# Designing a minibinder for a CopG family regulator

The target is a CopG family transcriptional regulator from Actinomycetota, possibly one domain of it: MVRPTSLRLPDPVKDRLDRRAASGHEKPSSLAVRLIDEGLRMDDHPGVSFHDSAAHGRVACLAGGPDVAEVIDVLTGLDAQGEDRIVETATWFGIHPSRVRAAMGYYAAFRDEIDLQIHLRRREAAELRGRYEVEQALLE

The starting binder has 65 residues: SPQAELLRGLQRILEREVGPDAPELHDEFERQAKRIIARYDPDKATEELWQLLARFINRYRDLQR

Folding the sequences together gives this model.
Amino acid sequence: MVRPTSLRLPDPVKDRLDRRAASGHEKPSSLAVRLIDEGLRMDDHPGVSFHDSAAHGRVACLAGGPDVAEVIDVLTGLDAQGEDRIVETATWFGIHPSRVRAAMGYYAAFRDEIDLQIHLRRREAAELRGRYEVEQALLE
Amino acid sequence: SPQAELLRGLQRILEREVGPDAPELHDEFERQAKRIIARYDPDKATEELWQLLARFINRYRDLQR
């Protein structure tokens, strides 16, 4: 259900919005909605940011670090439990354990989003493997 | 070894996709790949190595923006 809201933007803000919308080939209104949603999520999840991935579209990441989906995928694949699991994940990415906890907090709030991203990335890897195996089979 | 042969194959794919001009990326890939091989049994390691390769190719493409 969508509830309308009218906004009066200061000229410099409107100019920036329009320029970013034009360069990204999207409507200013769509960009505004996304930026507001992302801004609210960043308030709730300090240390989380968003970026455009060429392969995966707009995805959540640790600011200056790996994508949330990447962190969660490694975390859930480790045998270690409890705090050791967090520490091993942090070592894997070369980040502080508190940043792994931030990714976990985001995942807990947006589980379906991150699960889908993990699934799609795993499928991509399987397709890459499949192509390689066909190529290798031709050499036998 | 079969895992060493697989690693070399993945490194050739990475070089094909990103070229030789990113030595730090290739070195980091090898470091993480060896960690996966040491960490997991062979079947799990194979799955994780393909995940790692896809992740590095995509990371490179994102850096070109």

The site is mostly helical. It offers nonpolar surface at target Trp92, Ala125, Leu128 and Tyr132, charges at Asp73, Glu88, Glu124, Arg122 and Arg129, and a strand-and-loop segment from His51 to His56. Binder helix 3 runs along the site, helix 2 meets Trp92, and helix 1 reaches Tyr132.

Every structure and outcome here comes from comparing computer predictions, with nothing measured. Each trial makes substitutions in the template, the best design so far.

## The polar contacts

Q: What does R35E+R65Q do to the starting binder?

A: Predicted binding hardly moves, so the template stays. Binder Arg35 lies against target Trp92 and hydrogen-bonds to its backbone, whereas Glu35 only grazes it. Binder Gln65 keeps the arginine's hydrogen bond to the backbone of target Asp52 and adds contact with Ala54.

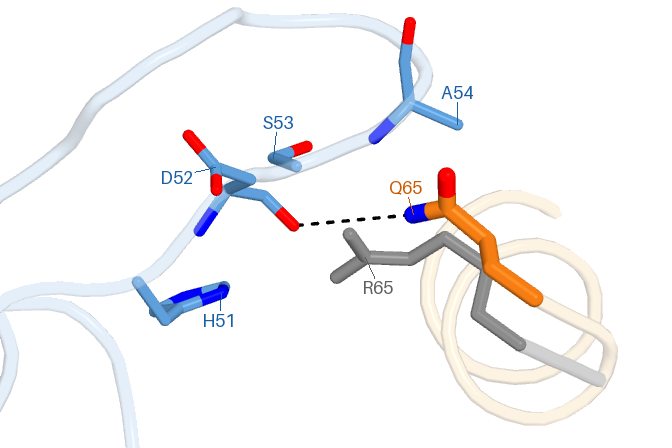
R65Q is shown with target His51, Asp52, Ser53 and Ala54, the old side chain in gray, the new in orange and the target's residues in blue. Throughout, dashed lines are the polar contacts of just the one model drawn; the text goes by what most predictions agree on, which may be fewer bonds.

Q: How does R16N+N58F fare?

A: It is predicted to bind worse and is dropped. Binder Asn16 loses the arginine's salt bridge to target Glu135. Binder Phe58 touches target Ala55, His56 and Glu124, but its ring cannot make the asparagine's hydrogen bond to Glu124. Either polar loss could be responsible.

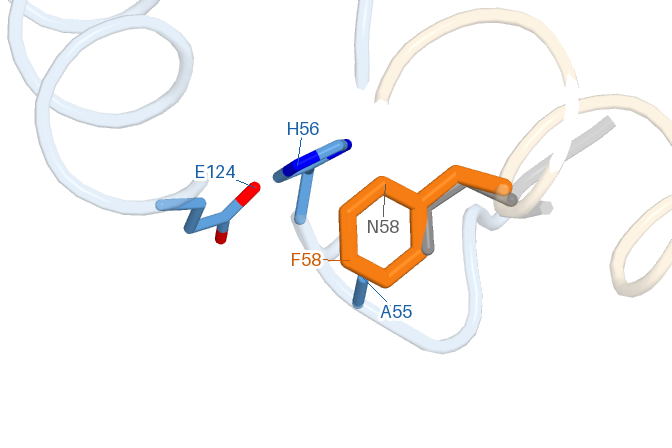
N58F is shown with target Ala55, His56 and Glu124.

Q: What about R35E+E48L?

A: The model sees no real difference, and the template stands. Binder Glu35 loses hold of target Trp92, and Leu48 gives up the glutamate's faint contact with target Arg122. Neither original contact seems essential here.

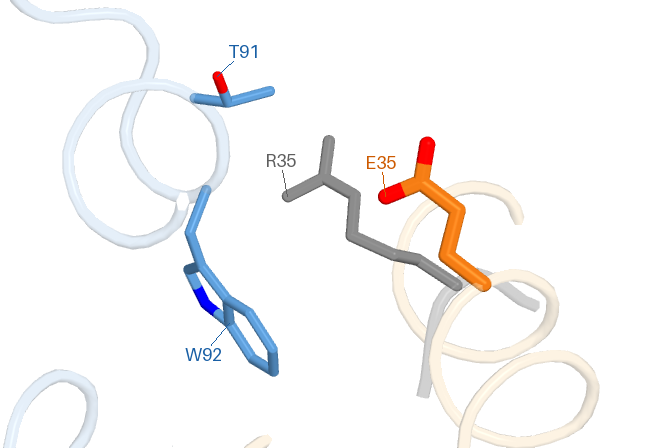
R35E is shown with target Thr91 and Trp92.

Q: Does R39K+E47R change anything?

A: Predicted binding stays level, and neither substitution is kept. Binder Lys39 preserves the salt bridge to target Glu88 while trading contact with Leu78 for Trp92, so either positive side chain seems to serve. Binder Arg47 just brushes target Arg129, where the glutamate had no steady partner.

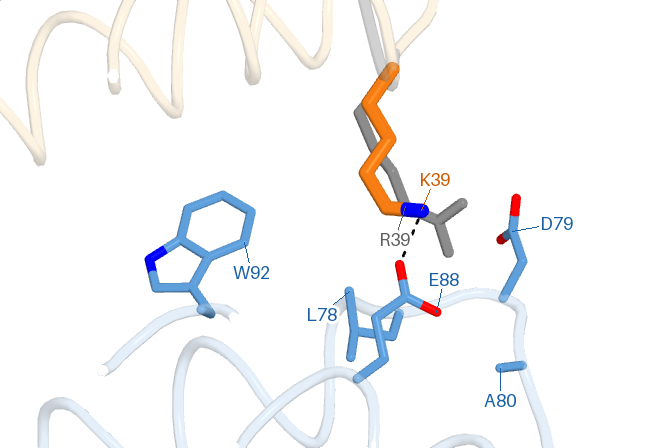
R39K is shown with target Leu78, Asp79, Ala80, Glu88 and Trp92.

Q: What follows from Q51K+R65D?

A: This pair is expected to bind about as well as the template, which remains. Binder Lys51 turns the glutamine's hydrogen bond with target Asp73 into a salt bridge, but also brings positive charge near Arg122, so attraction and repulsion may cancel. Binder Asp65 loses the bond to target Asp52.

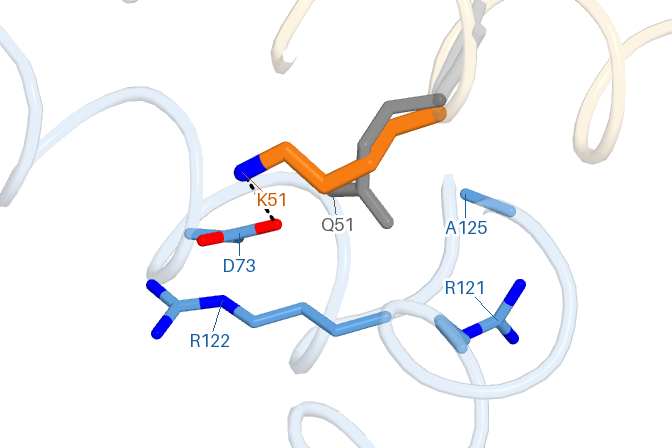
Q51K is shown with target Asp73, Arg121, Arg122 and Ala125.

## Around target Trp92 and the Ala125–Tyr132 surface

Q: What happens with Q32K+W50F?

A: The design is predicted to bind better and becomes the template. Binder Gln32 had no steady partner, but Lys32 rests against target Trp92 and hydrogen-bonds to its backbone, as Arg35 loses that bond. Binder Phe50 keeps the tryptophan's contacts with target Leu128, Arg129 and Tyr132 and adds Ala125. Binder Leu6 and Thr46 also settle against target Tyr132 and Arg129, respectively. The smaller ring may let the helices fit more closely, though neither substitution can take the credit alone.

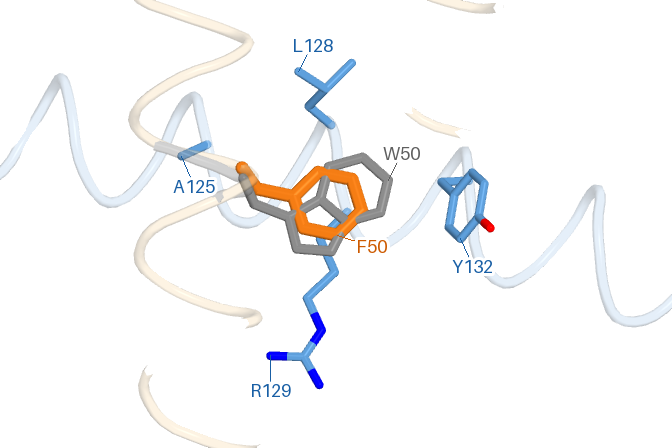
W50F is shown with target Ala125, Leu128, Arg129 and Tyr132.

Q: Where does F50L+A54R lead?

A: Predicted binding is far worse, and the pair is rejected. The model cannot place this binder reliably, so there are no new contacts to read. Leucine removes the ring that spans target Ala125 to Tyr132, while arginine puts a long, charged chain where binder Ala54 skims target Leu128. Lost packing and crowding are both plausible causes.

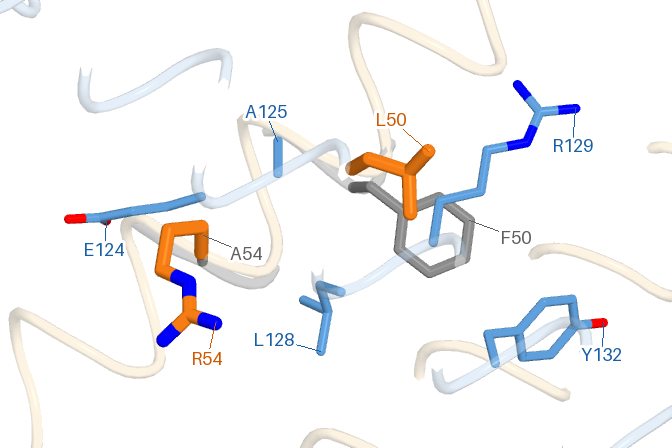
F50L+A54R is shown with target Glu124, Ala125, Leu128, Arg129 and Tyr132.

Q: What do the two large rings of R16W+R35W bring?

A: They leave predicted binding much as it was and are not kept. Binder Trp16 finds no lasting partner, where the arginine now only grazes target Glu135. Binder Trp35 leans on target Trp92 as the arginine does, so the extra aromatic surface seems to buy little.

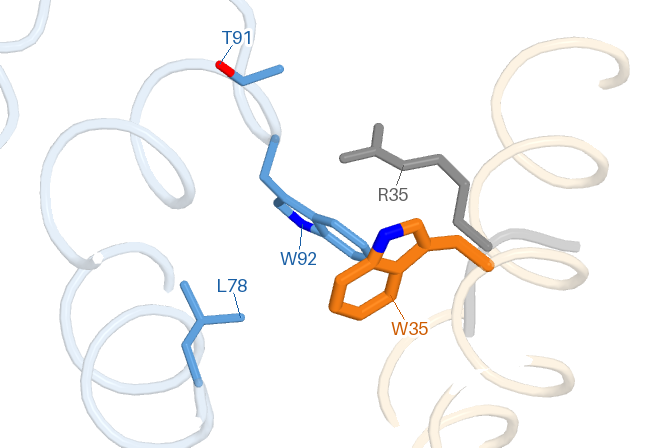
R35W is shown with target Leu78, Thr91 and Trp92.

Q: What is the effect of trimming side chains with L52A+I57A?

A: The trimmed binder is predicted to bind worse, so the template holds. Binder Leu52 and Ile57 only lightly touch target Trp92 and Leu128, respectively. The alanines lose those contacts, and binder Arg35 also leaves Trp92. The larger side chains may help support the binder's own helices, which these contacts cannot establish.

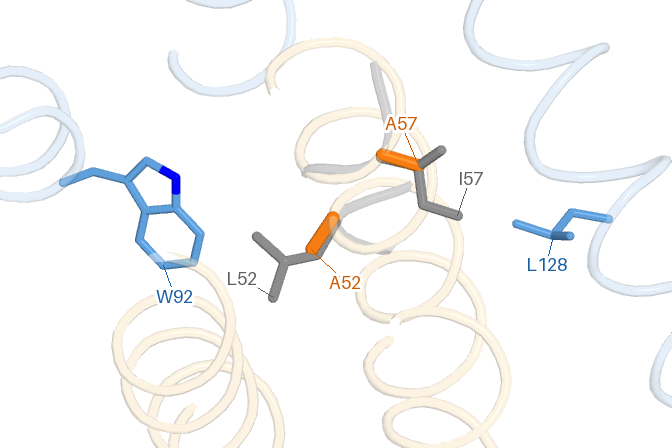
L52A+I57A is shown with target Trp92 and Leu128.

Q: How does E48K+F50M compare?

A: The prediction is for worse binding, and both are discarded. In this template, binder Glu48 forms a salt bridge with target Arg122. Lys48 loses it and merely skims target Gly77, while binder Glu47 and Gln51 also lose Arg122. Binder Met50 keeps target Ala125, Arg129 and Tyr132 but misses Leu128. The reversed charge, the missing ring or both could be the cost.

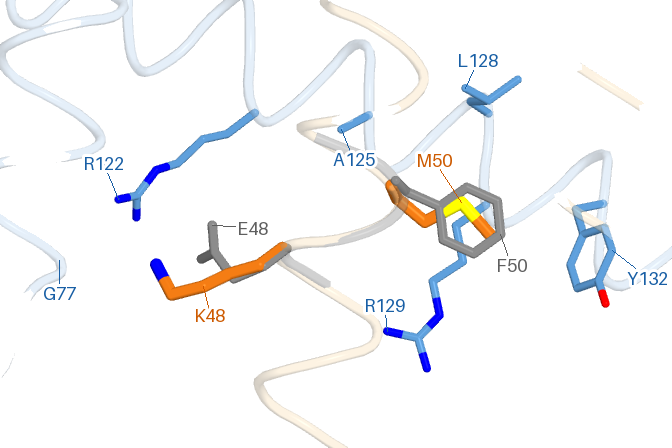
E48K+F50M is shown with target Gly77, Arg122, Ala125, Leu128, Arg129 and Tyr132.

Q: And Y40A+F50Q?

A: This design is predicted to bind far worse and is set aside. No dependable bound arrangement emerges. In the template, binder Tyr40 has only a glancing contact with target Gly77, whereas Phe50 covers a largely nonpolar patch that a polar glutamine would probably suit poorly. Still, the pair does not separate the two effects.

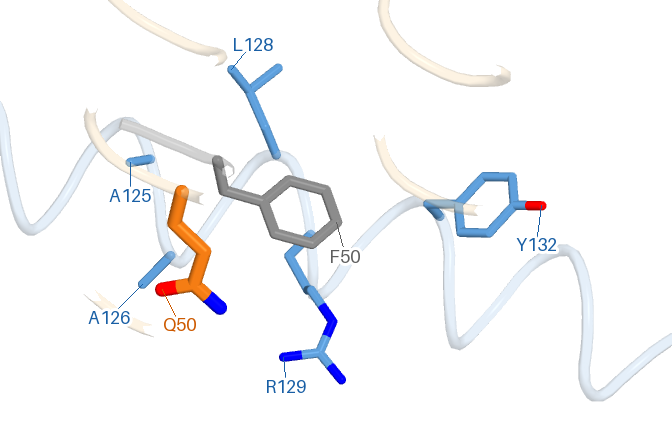
F50Q is shown with target Ala125, Ala126, Leu128, Arg129 and Tyr132.

Q: What comes of K32I+Y40A?

A: Binding is expected to be worse, so the template is retained. Binder Ile32 has no side-chain hydrogen-bond donor and loses target Trp92 altogether. Binder Ala40 leaves target Gly77, and Glu47 and Gln51 lose target Arg122. Since Y40A appears here with a smaller penalty, F50Q probably contributes to the previous trial's large drop.

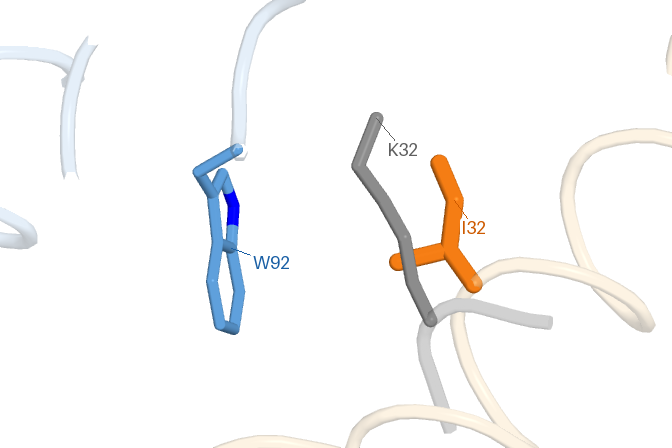
K32I is shown with target Trp92.

## Helix 3 and its flanks

Q: What does the conservative pair T46V+L52I do?

A: Predicted binding is essentially unchanged, as is the template. Binder Val46 sits against target Arg129 just as threonine does, suggesting that the hydroxyl is dispensable. Binder Ile52 keeps the leucine's light touch on target Trp92, although Phe50 slips away from target Ala125.

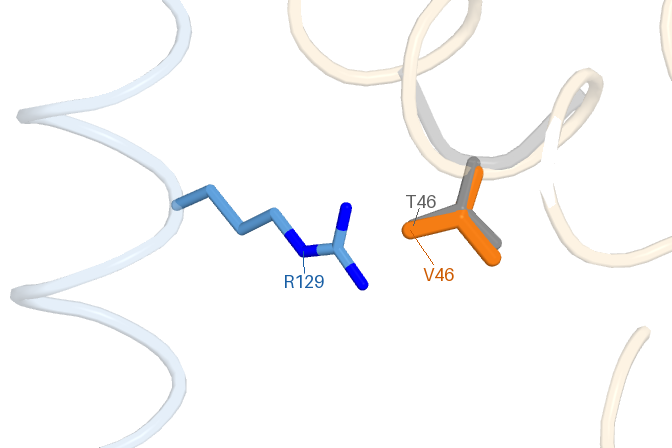
T46V is shown with target Arg129.

Q: How about Q51L+R65Q?

A: This design is predicted to bind better and takes over as the template. Binder Leu51 lies against target Arg122 and Ala125, as glutamine does, and may better suit the alanine and the arginine's hydrocarbon stem. Binder Gln65 hydrogen-bonds to the backbone of target Asp52, where this template's Arg65 only brushes Ala54. R65Q brought no gain alongside R35E, which hints at the leucine, but no trial isolates it.

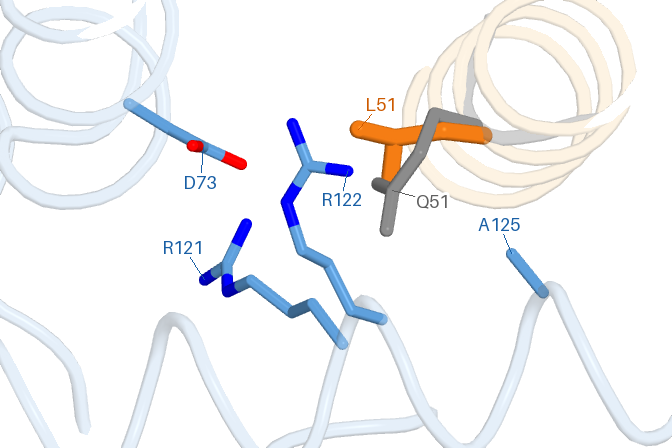
Q51L is shown with target Asp73, Arg121, Arg122 and Ala125.

Q: What results from L6V+K32R?

A: The model predicts worse binding, and the template stays. The shorter binder Val6 scarcely reaches target Tyr132. Binder Arg32 keeps the backbone hydrogen bond to target Trp92 but loses the lysine's packing against it. Further away, binder Arg55 loses its salt bridge to target Asp73, and Asp62 its hydrogen bond to target Ser53. Small changes in shape may therefore shift the whole fit.

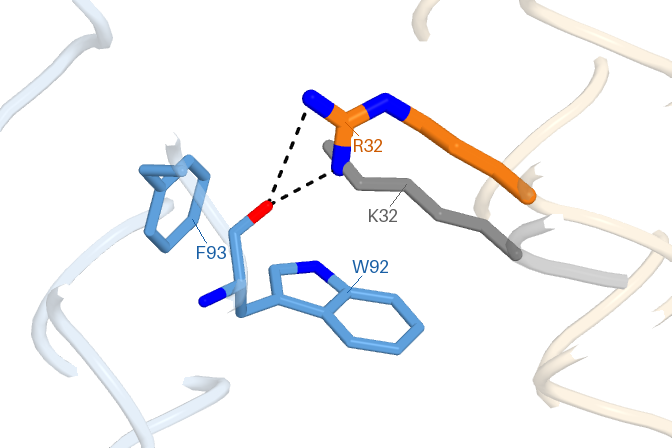
K32R is shown with target Trp92 and Phe93.

Q: What does R35E+D43E give?

A: It ties with the template in predicted binding and is not adopted. Binder Glu35 rests on target Trp92 as arginine does. Binder Glu43, longer than the unpaired aspartate, reaches target Arg129 to form a salt bridge. The contacts do not explain why that brings no gain.

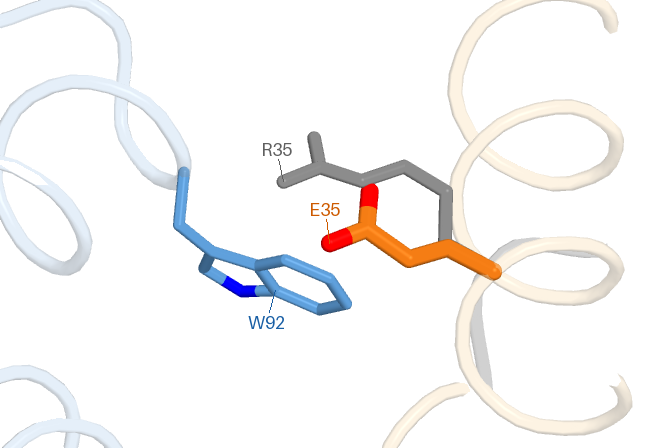
R35E is shown with target Trp92.

## What this target wants

The best design carries Q32K+W50F+Q51L+R65Q and is predicted to bind far better than the start, with a confidently modelled interface: SPQAELLRGLQRILEREVGPDAPELHDEFERKAKRIIARYDPDKATEELFLLLARFINRYRDLQQ

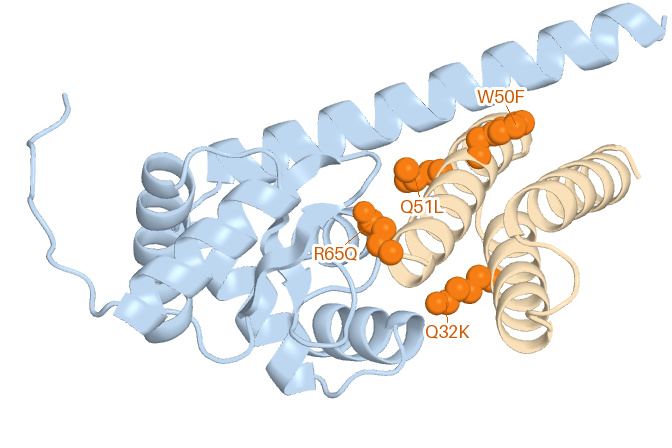
The whole final complex is shown with the target in pale blue, the binder in pale orange and the side chains that differ from the start as orange spheres.

The predictions favor an aromatic ring at binder position 50, with phenylalanine in the best design, covering target Ala125, Leu128, Arg129 and Tyr132. Around it, binder Leu6 and Ile13 meet target Tyr132, Leu53 meets Leu128, and Leu51 meets Arg122 and Ala125. At target Trp92, they favor binder Lys32, which offers both packing and a backbone hydrogen bond, supported by Ile36.

The favored polar contacts complement the target's charges. Binder Glu47 and Glu48 face target Arg122, Arg55 faces Asp73, and a positive residue at 39 faces Glu88. Toward the binder's end, Asn58 hydrogen-bonds to target Glu124, Asp62 to Ser53 and Ala54, and Gln65 to Asp52. Binder position 35 is tolerant, accepting arginine, glutamate or tryptophan.

The predictions argue most strongly against designs that lose the ring at binder position 50, especially those with leucine there and arginine at 54, or glutamine there and alanine at 40. They also discourage designs with a positive charge at 48, phenylalanine at 58, isoleucine or arginine at 32, or smaller side chains at 6, 40, 52 and 57. All of these substitutions come in pairs, so each warning is firmest for the combination tried.